Nanobody variants against a Streptomyces nuclear transport factor 2 family protein

Target sequence: MATADRFRAAVDNRDLAALDDLFTDDIRFYSPVKFAPFEGKPLVLGLFGVLLRTFEDFRYIGEYTGAAQTSGDGASAPSAVLLFRARAGGRDIHGIDLLHFDDDGRIKEFTVMVRPQSAVQALGEAVRSGLVADGLLPASADR

Starting nanobody, numbered sequentially along the chain: QVQLQESGGGLVQPGGSLRLSCAASGTENRIDGFGWYRQAPGKERELVASILVRRYKNYAESVEGRFTISRDNVKNTLYLQMNSLKPEDTAMYYCRDRLYDSWGQGTQVTVSS

The predicted pose of the binder on its target:
Amino acid sequence: MATADRFRAAVDNRDLAALDDLFTDDIRFYSPVKFAPFEGKPLVLGLFGVLLRTFEDFRYIGEYTGAAQTSGDGASAPSAVLLFRARAGGRDIHGIDLLHFDDDGRIKEFTVMVRPQSAVQALGEAVRSGLVADGLLPASADR
Amino acid sequence: QVQLQESGGGLVQPGGSLRLSCAASGTENRIDGFGWYRQAPGKERELVASILVRRYKNYAESVEGRFTISRDNVKNTLYLQMNSLKPEDTAMYYCRDRLYDSWGQGTQVTVSS
């Protein structure tokens, strides 16, 4: 089963253990709200814990596969783009997940792009609030 | 549908110990994404300890070294061992499944002389 299929199954089942198996230890997650990535598997798994409960009516609607340069070191890597639809904060979301795989087929970079701008902002606030609630950001951090 | 029931709270003197339990149903054998939170009167609910998945645990700084979170996947139960209790630990303690944003009803812990 290709890694993208296993990833979709893990998301459908909210299966953090499957995600732990699919992610590299040094995974980088690029959110649609900030340029700097979330780095490292513990933080990225925590982020998925928030994302999985934040999105409503989440479903993947398409896939493209190929190769693309990574955002980290620019090396060409096998990749997939997974198209999704969802709601969050009362707003409809059109999104894509760009996955870059390492030589073992694990996900080493995960890039999310979302439209429209108002949904990006609502999602960003919900995720930040969830990270604070889960102890992954300090409650005293600037909002 | 996930359902959570806490138990094990009570009145204890400073320096004492308690073990909280959270029985989960509707999760099969999954205790991933679970945590313990507490809320003292007039304060915001705060994270105490959590298990994200496997070895990825997190503790509030105020309880680290004194509290231990653990799980029994056979019994589908989350535990919080609380040692060296202080009056500041007095609160209602809640179990939460963060993946489905489900909360238990809470169990009261009171630490007083």

All structures and changes in binding described here were computed, and none was measured.

1. The first swap was I31→L in the nanobody's CDR1, where isoleucine had no steady contact with the target. The variant was predicted to bind more tightly and became the template, the design on which further swaps were made. Leucine made no steady contact either, so the contacts did not explain the gain.

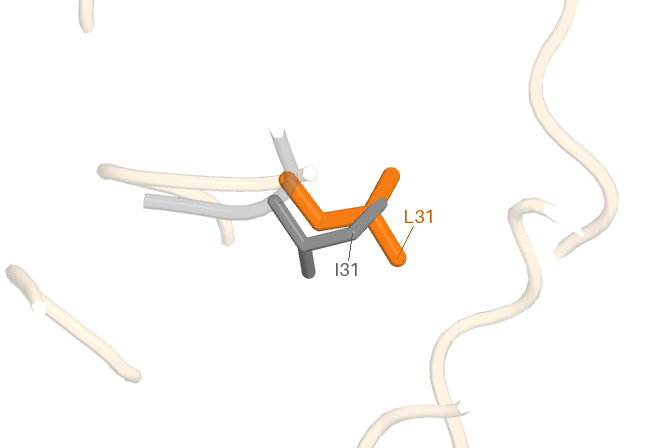
Nanobody swap I31→L, with the old side chain gray and the new one orange; target residues, blue in close-ups, are too distant to appear here. Each close-up shows one of several predicted models, with close polar atoms joined by dashes; the text follows the consensus of the predictions, so the two can differ.

2. G33→F, Y56→F and Y100→L came together. G33 had no steady contact, Y56 in CDR2 hydrogen-bonded to target D20 and lay against D20, P42 and L45, and Y100 in CDR3 rested on target R14. Predicted affinity was essentially unchanged, and the template stayed. F33 reached target L16 and G49, F56 kept P42 and L45 and added K41 but lacked the hydroxyl for D20, and L100 only grazed R14. Gains and losses may have cancelled.

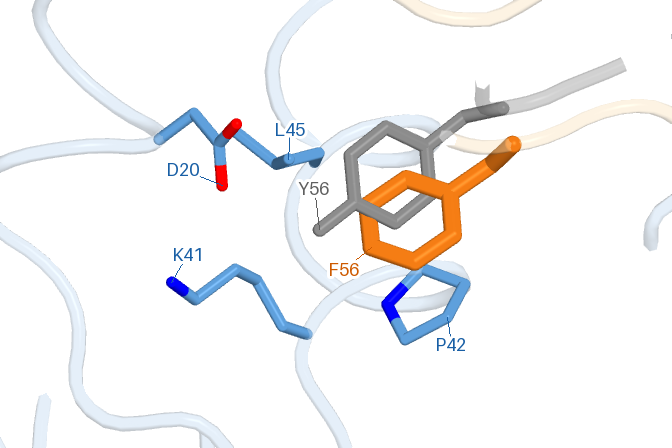
Y56→F beside target D20, K41, P42 and L45.

3. Next came R54→S, R98→M and L99→V. R54 formed salt bridges with target D20 and D21, R98 formed one with D134, and L99 touched L16 while its backbone hydrogen-bonded to R14. The variant scored level with the template and was set aside. S54 had no steady contact, but nanobody R55 took over pairing with D20, which perhaps compensated. M98 still lay against D134, and V99 kept the backbone bond.

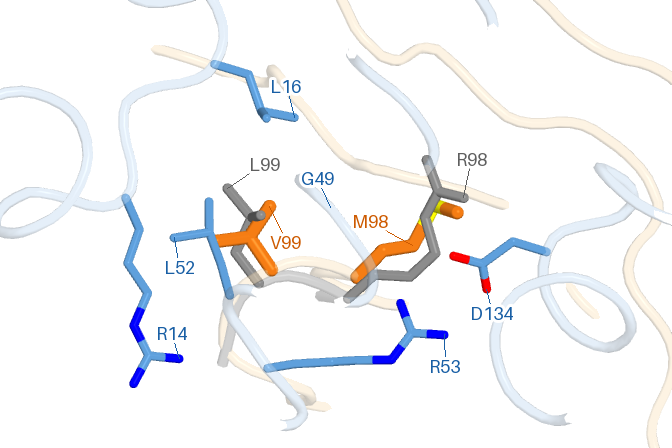
L99→V and R98→M with target R14, L16, R53 and D134.

4. R55→K changed a CDR2 residue with no steady contact, while R98→A removed the side chain paired with target D134. The combination was computed to be favorable and became the template. K55 formed a salt bridge with target D20, and the backbone of A98 hydrogen-bonded to target R53. Nanobody R30 also paired with target D15, and R96 bonded to the A133 backbone. Neither swap could be credited alone, but the salt bridge from position 98 appeared dispensable.

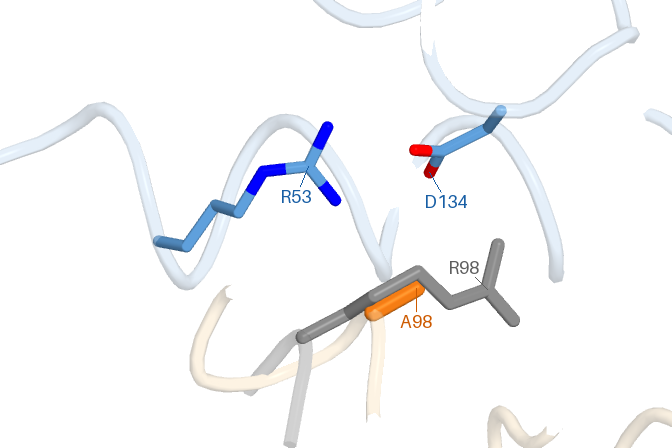
R98→A near target R53 and D134.

5. L99→I altered the residue that sat against target L16 and G49 and bonded to R14 through its backbone. Predicted affinity held steady, so the template was retained. Isoleucine kept that bond and the L16 contact, trading G49 for R14. The site seemed to accept either shape of aliphatic side chain.

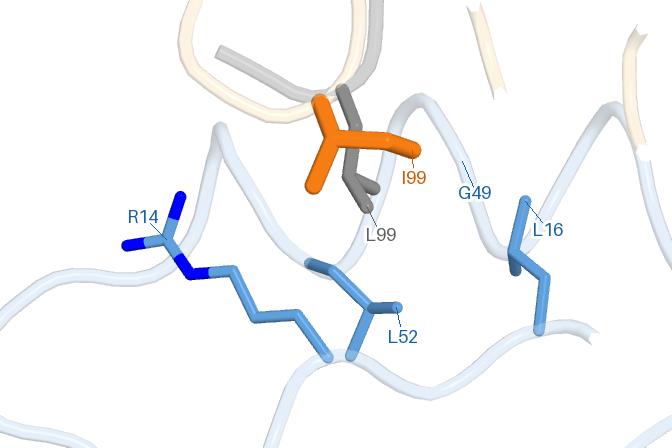
L99→I among target R14, L16, G49 and L52.

6. N58→D put a negative charge on a CDR2 residue that only brushed target G135. The swap was computed to be neutral and was not kept. Aspartate was just as peripheral, which probably left its charge little to act on.

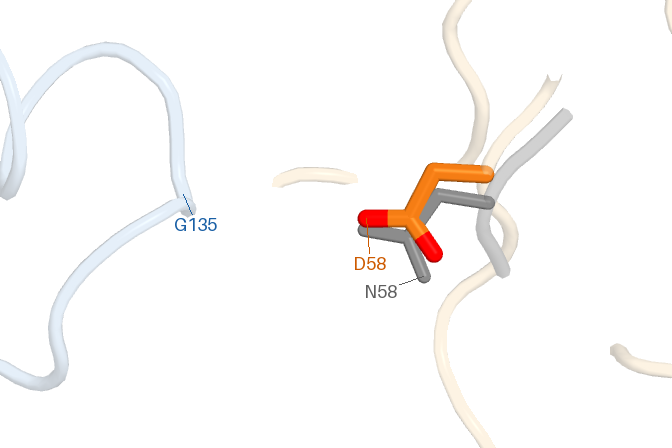
N58→D next to target G135.

7. L52→E replaced the nanobody's CDR2 leucine that nestled against target L16 and L45. The variant was predicted to bind far more weakly and was dropped. Glutamate made only glancing contacts, and the R30 salt bridge to target D15 and the Y56 hydrogen bond to D20 disappeared. A carboxylate probably suited this nonpolar patch poorly, since burying it costs hydration with no partner to compensate.

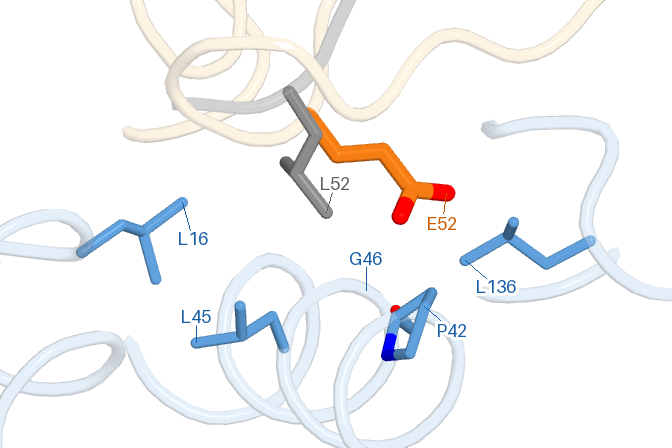
L52→E facing target L16, P42, L45, G46 and L136.

8. R30→E was paired with A98→P. R30 in CDR1 had the salt bridge to target D15 and a hydrogen bond to the N13 backbone, while A98 bonded to target R53 through its backbone. Predicted affinity decreased sharply, and the template stood. E30 lost its hold on the target. P98 kept its bond, but neighboring L99 lost both R14 and L16. Repulsion from D15, a proline-constrained CDR3, or both could have been responsible.

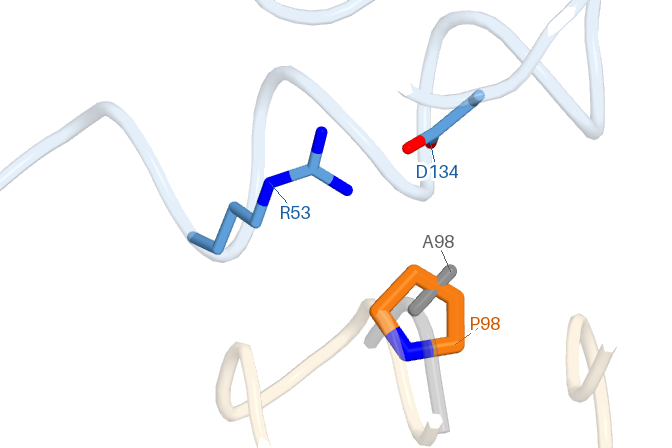
A98→P near target R53 and D134.

9. This variant combined R30→Q, V53→R and R96→K. R30 held target N13 and D15, V53 in CDR2 lay against L16 and A17, and R96 in CDR3 engaged A133 and D134 despite sitting near target R53. It scored far below the template and was discarded. No reliable binding pose emerged, so the new contacts were unknown. A long, charged arginine in valine's small nonpolar site was one plausible cause.

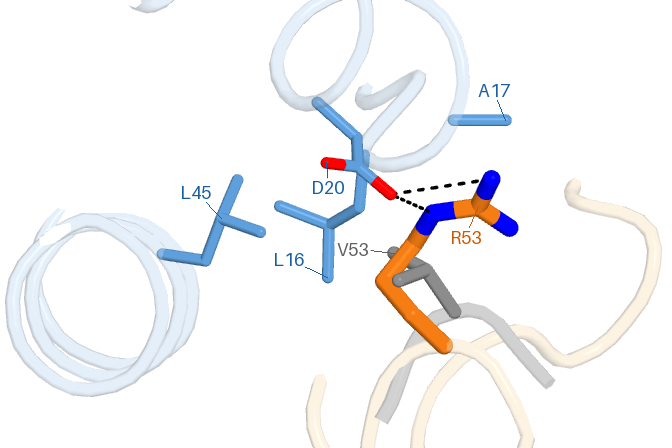
V53→R with target L16, A17, D20 and L45.

10. D32→G, Y56→S and R96→M were tried together. D32 in CDR1 touched target L16 near the like-charged D15, Y56 spanned D20, P42 and L45, and R96 paired with D134. The set was computed to be strongly unfavorable and went no further. Its placement on the target was uncertain. Losing the aromatic ring and a salt bridge at once may have removed too much support, though the effects could not be separated.

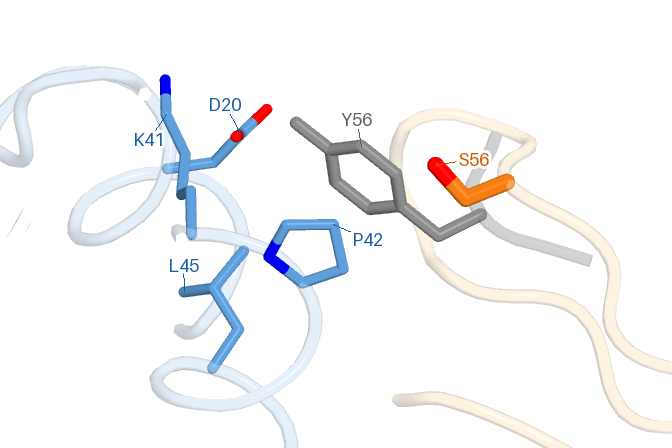
Y56→S, overlaid on the template's pose, with target D20, K41, P42 and L45.

11. R30→G and D32→S replaced the arginine bound to target N13 and D15 and the aspartate touching L16. Predicted affinity decreased, leaving the template in place. S32 still touched L16, but G30 had no steady contact, and nanobody L99 lost R14, L16 and G49. Relieving the repulsion between D32 and D15 apparently did not make up for those losses.

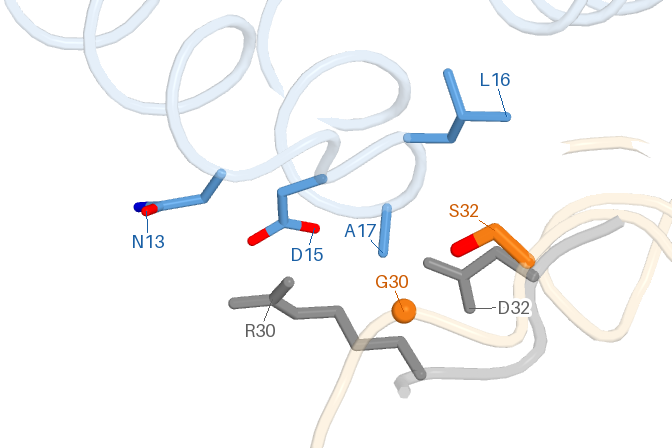
D32→S and R30→G near target N13, D15, L16 and A17.

12. L52→P returned to the nanobody leucine lying against target L16 and L45. This variant was predicted to bind much more weakly and was not carried forward. Proline scarcely reached L16, and both the R30 salt bridge and the L99 backbone bond were lost. Like glutamate, it probably failed to cover the nonpolar patch, and it may also have distorted CDR2.

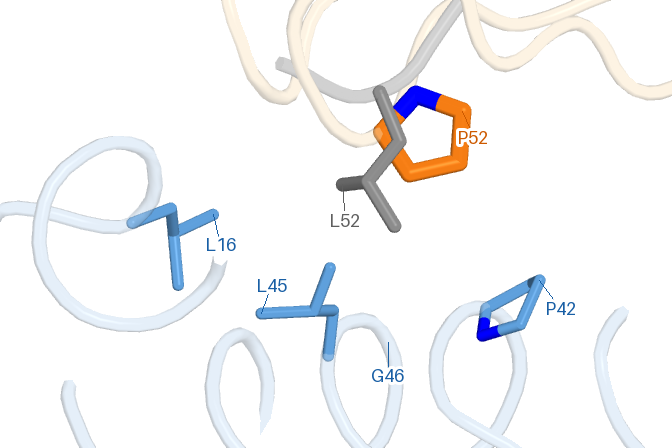
L52→P facing target L16, P42, L45 and G46.

13. G33→S and R54→G changed positions that had no steady target contact in the current template. The variant scored above the template and replaced it. S33 lightly touched target L16, G54 stayed out of contact, and nanobody D32 gained a hydrogen bond to the L16 backbone. A subtle adjustment of the loops may have helped, but neither swap was tested alone.

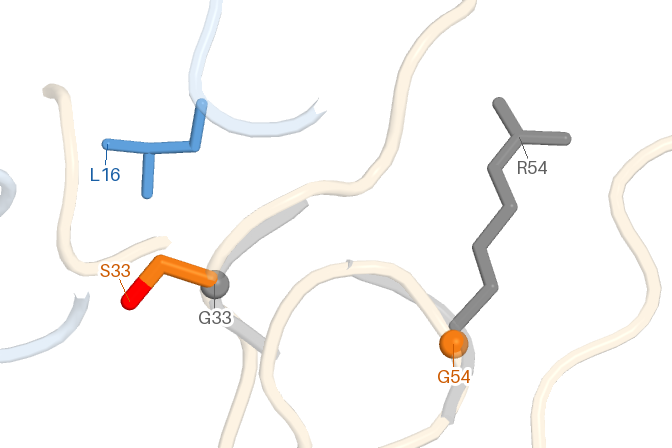
R54→G and G33→S with target L16.

14. L52→I was combined with L99→I. Nanobody L52 now touched target L45 and G46, and L99 touched L16 and G49, with its backbone bonded to R14. The pair scored about even with the template and was not adopted. I52 kept L45, while I99 lay against R14 and L16 without the backbone bond. Position 52 seemed to tolerate another bulky aliphatic residue.

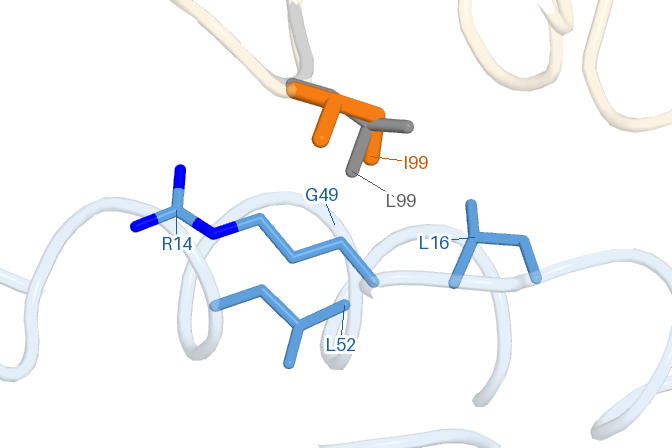
L99→I with target R14, L16, G49 and L52.

15. N29→L, L31→M and L99→I came next. Neither CDR1 residue had a steady contact, while L99 engaged target R14, L16 and G49. Predicted affinity increased, and this became the template. L29 made no steady contact, but M31 settled against target D15 and formed a backbone-to-backbone hydrogen bond with L16. I99 kept its R14 bond and touched target R14, L16 and L52, while nanobody R30 lost its N13 bond. Since L99→I had been neutral alone, the CDR1 swaps were the likelier source of the gain.

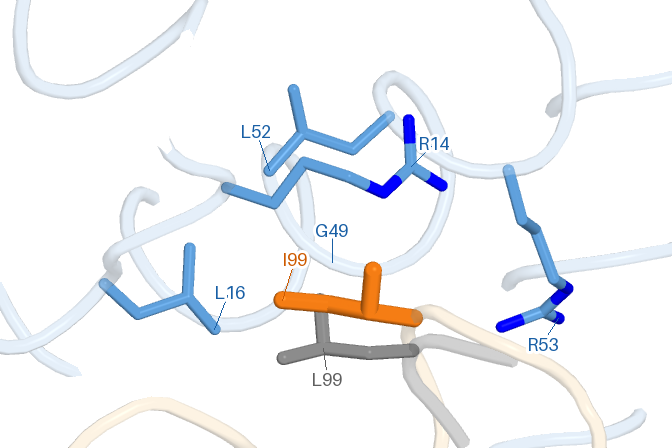
L99→I amid target R14, L16, G49, L52 and R53.

16. S33→Y, Y56→P and Y100→S were made together. S33 skimmed target L16, Y56 engaged D20, P42 and L45, and Y100 rested on R14. The variant scored well below the template, which was retained. No dependable pose was found. Bulk at 33 and a substitution at 100 had been tolerated in variant 2, so losing the ring at 56 was a reasonable but unproven suspect.

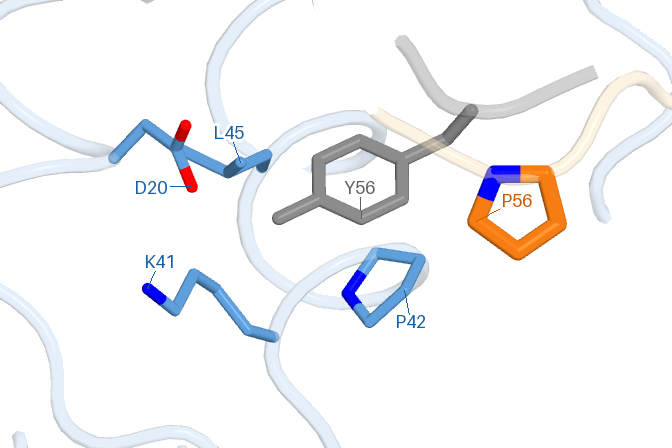
Y56→P, overlaid on the template's pose, with target D20, K41, P42 and L45.

Variant 15 was the best overall, carrying N29→L, I31→M, G33→S, R54→G, R55→K, R98→A and L99→I. It was predicted to bind far more tightly than the starting nanobody, with a confidently modelled interface.

Final sequence: QVQLQESGGGLVQPGGSLRLSCAASGTELRMDSFGWYRQAPGKERELVASILVGKYKNYAESVEGRFTISRDNVKNTLYLQMNSLKPEDTAMYYCRDAIYDSWGQGTQVTVSS

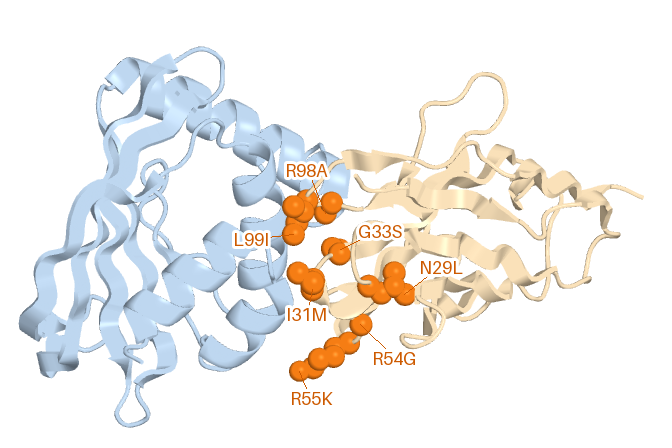
The final complex, with the target pale blue, the nanobody pale orange and side chains that differ from the start as orange spheres.

For this target, the predictions favored nonpolar cover over the helical patch around L16, P42 and L45. On the nanobody, that meant leucine or isoleucine at 52 and 99, the original valine at 53, and an aromatic ring at 56. Polar contacts surrounded the patch: nanobody K55 and Y56 met target D20, R96 paired with D134, and Y37 and N58 bonded to the backbones of A133 and G135. The backbones of nanobody M31, A98 and I99 bonded to target L16, R53 and R14, respectively, and arginine was unnecessary at 54 and 98.

The clearest things to avoid were glutamate and proline at nanobody position 52. Variants that replaced R30 or R96, put arginine at 53 or proline at 98, or removed the ring at 56 were also predicted to bind more weakly, although each of those swaps was tested only alongside others.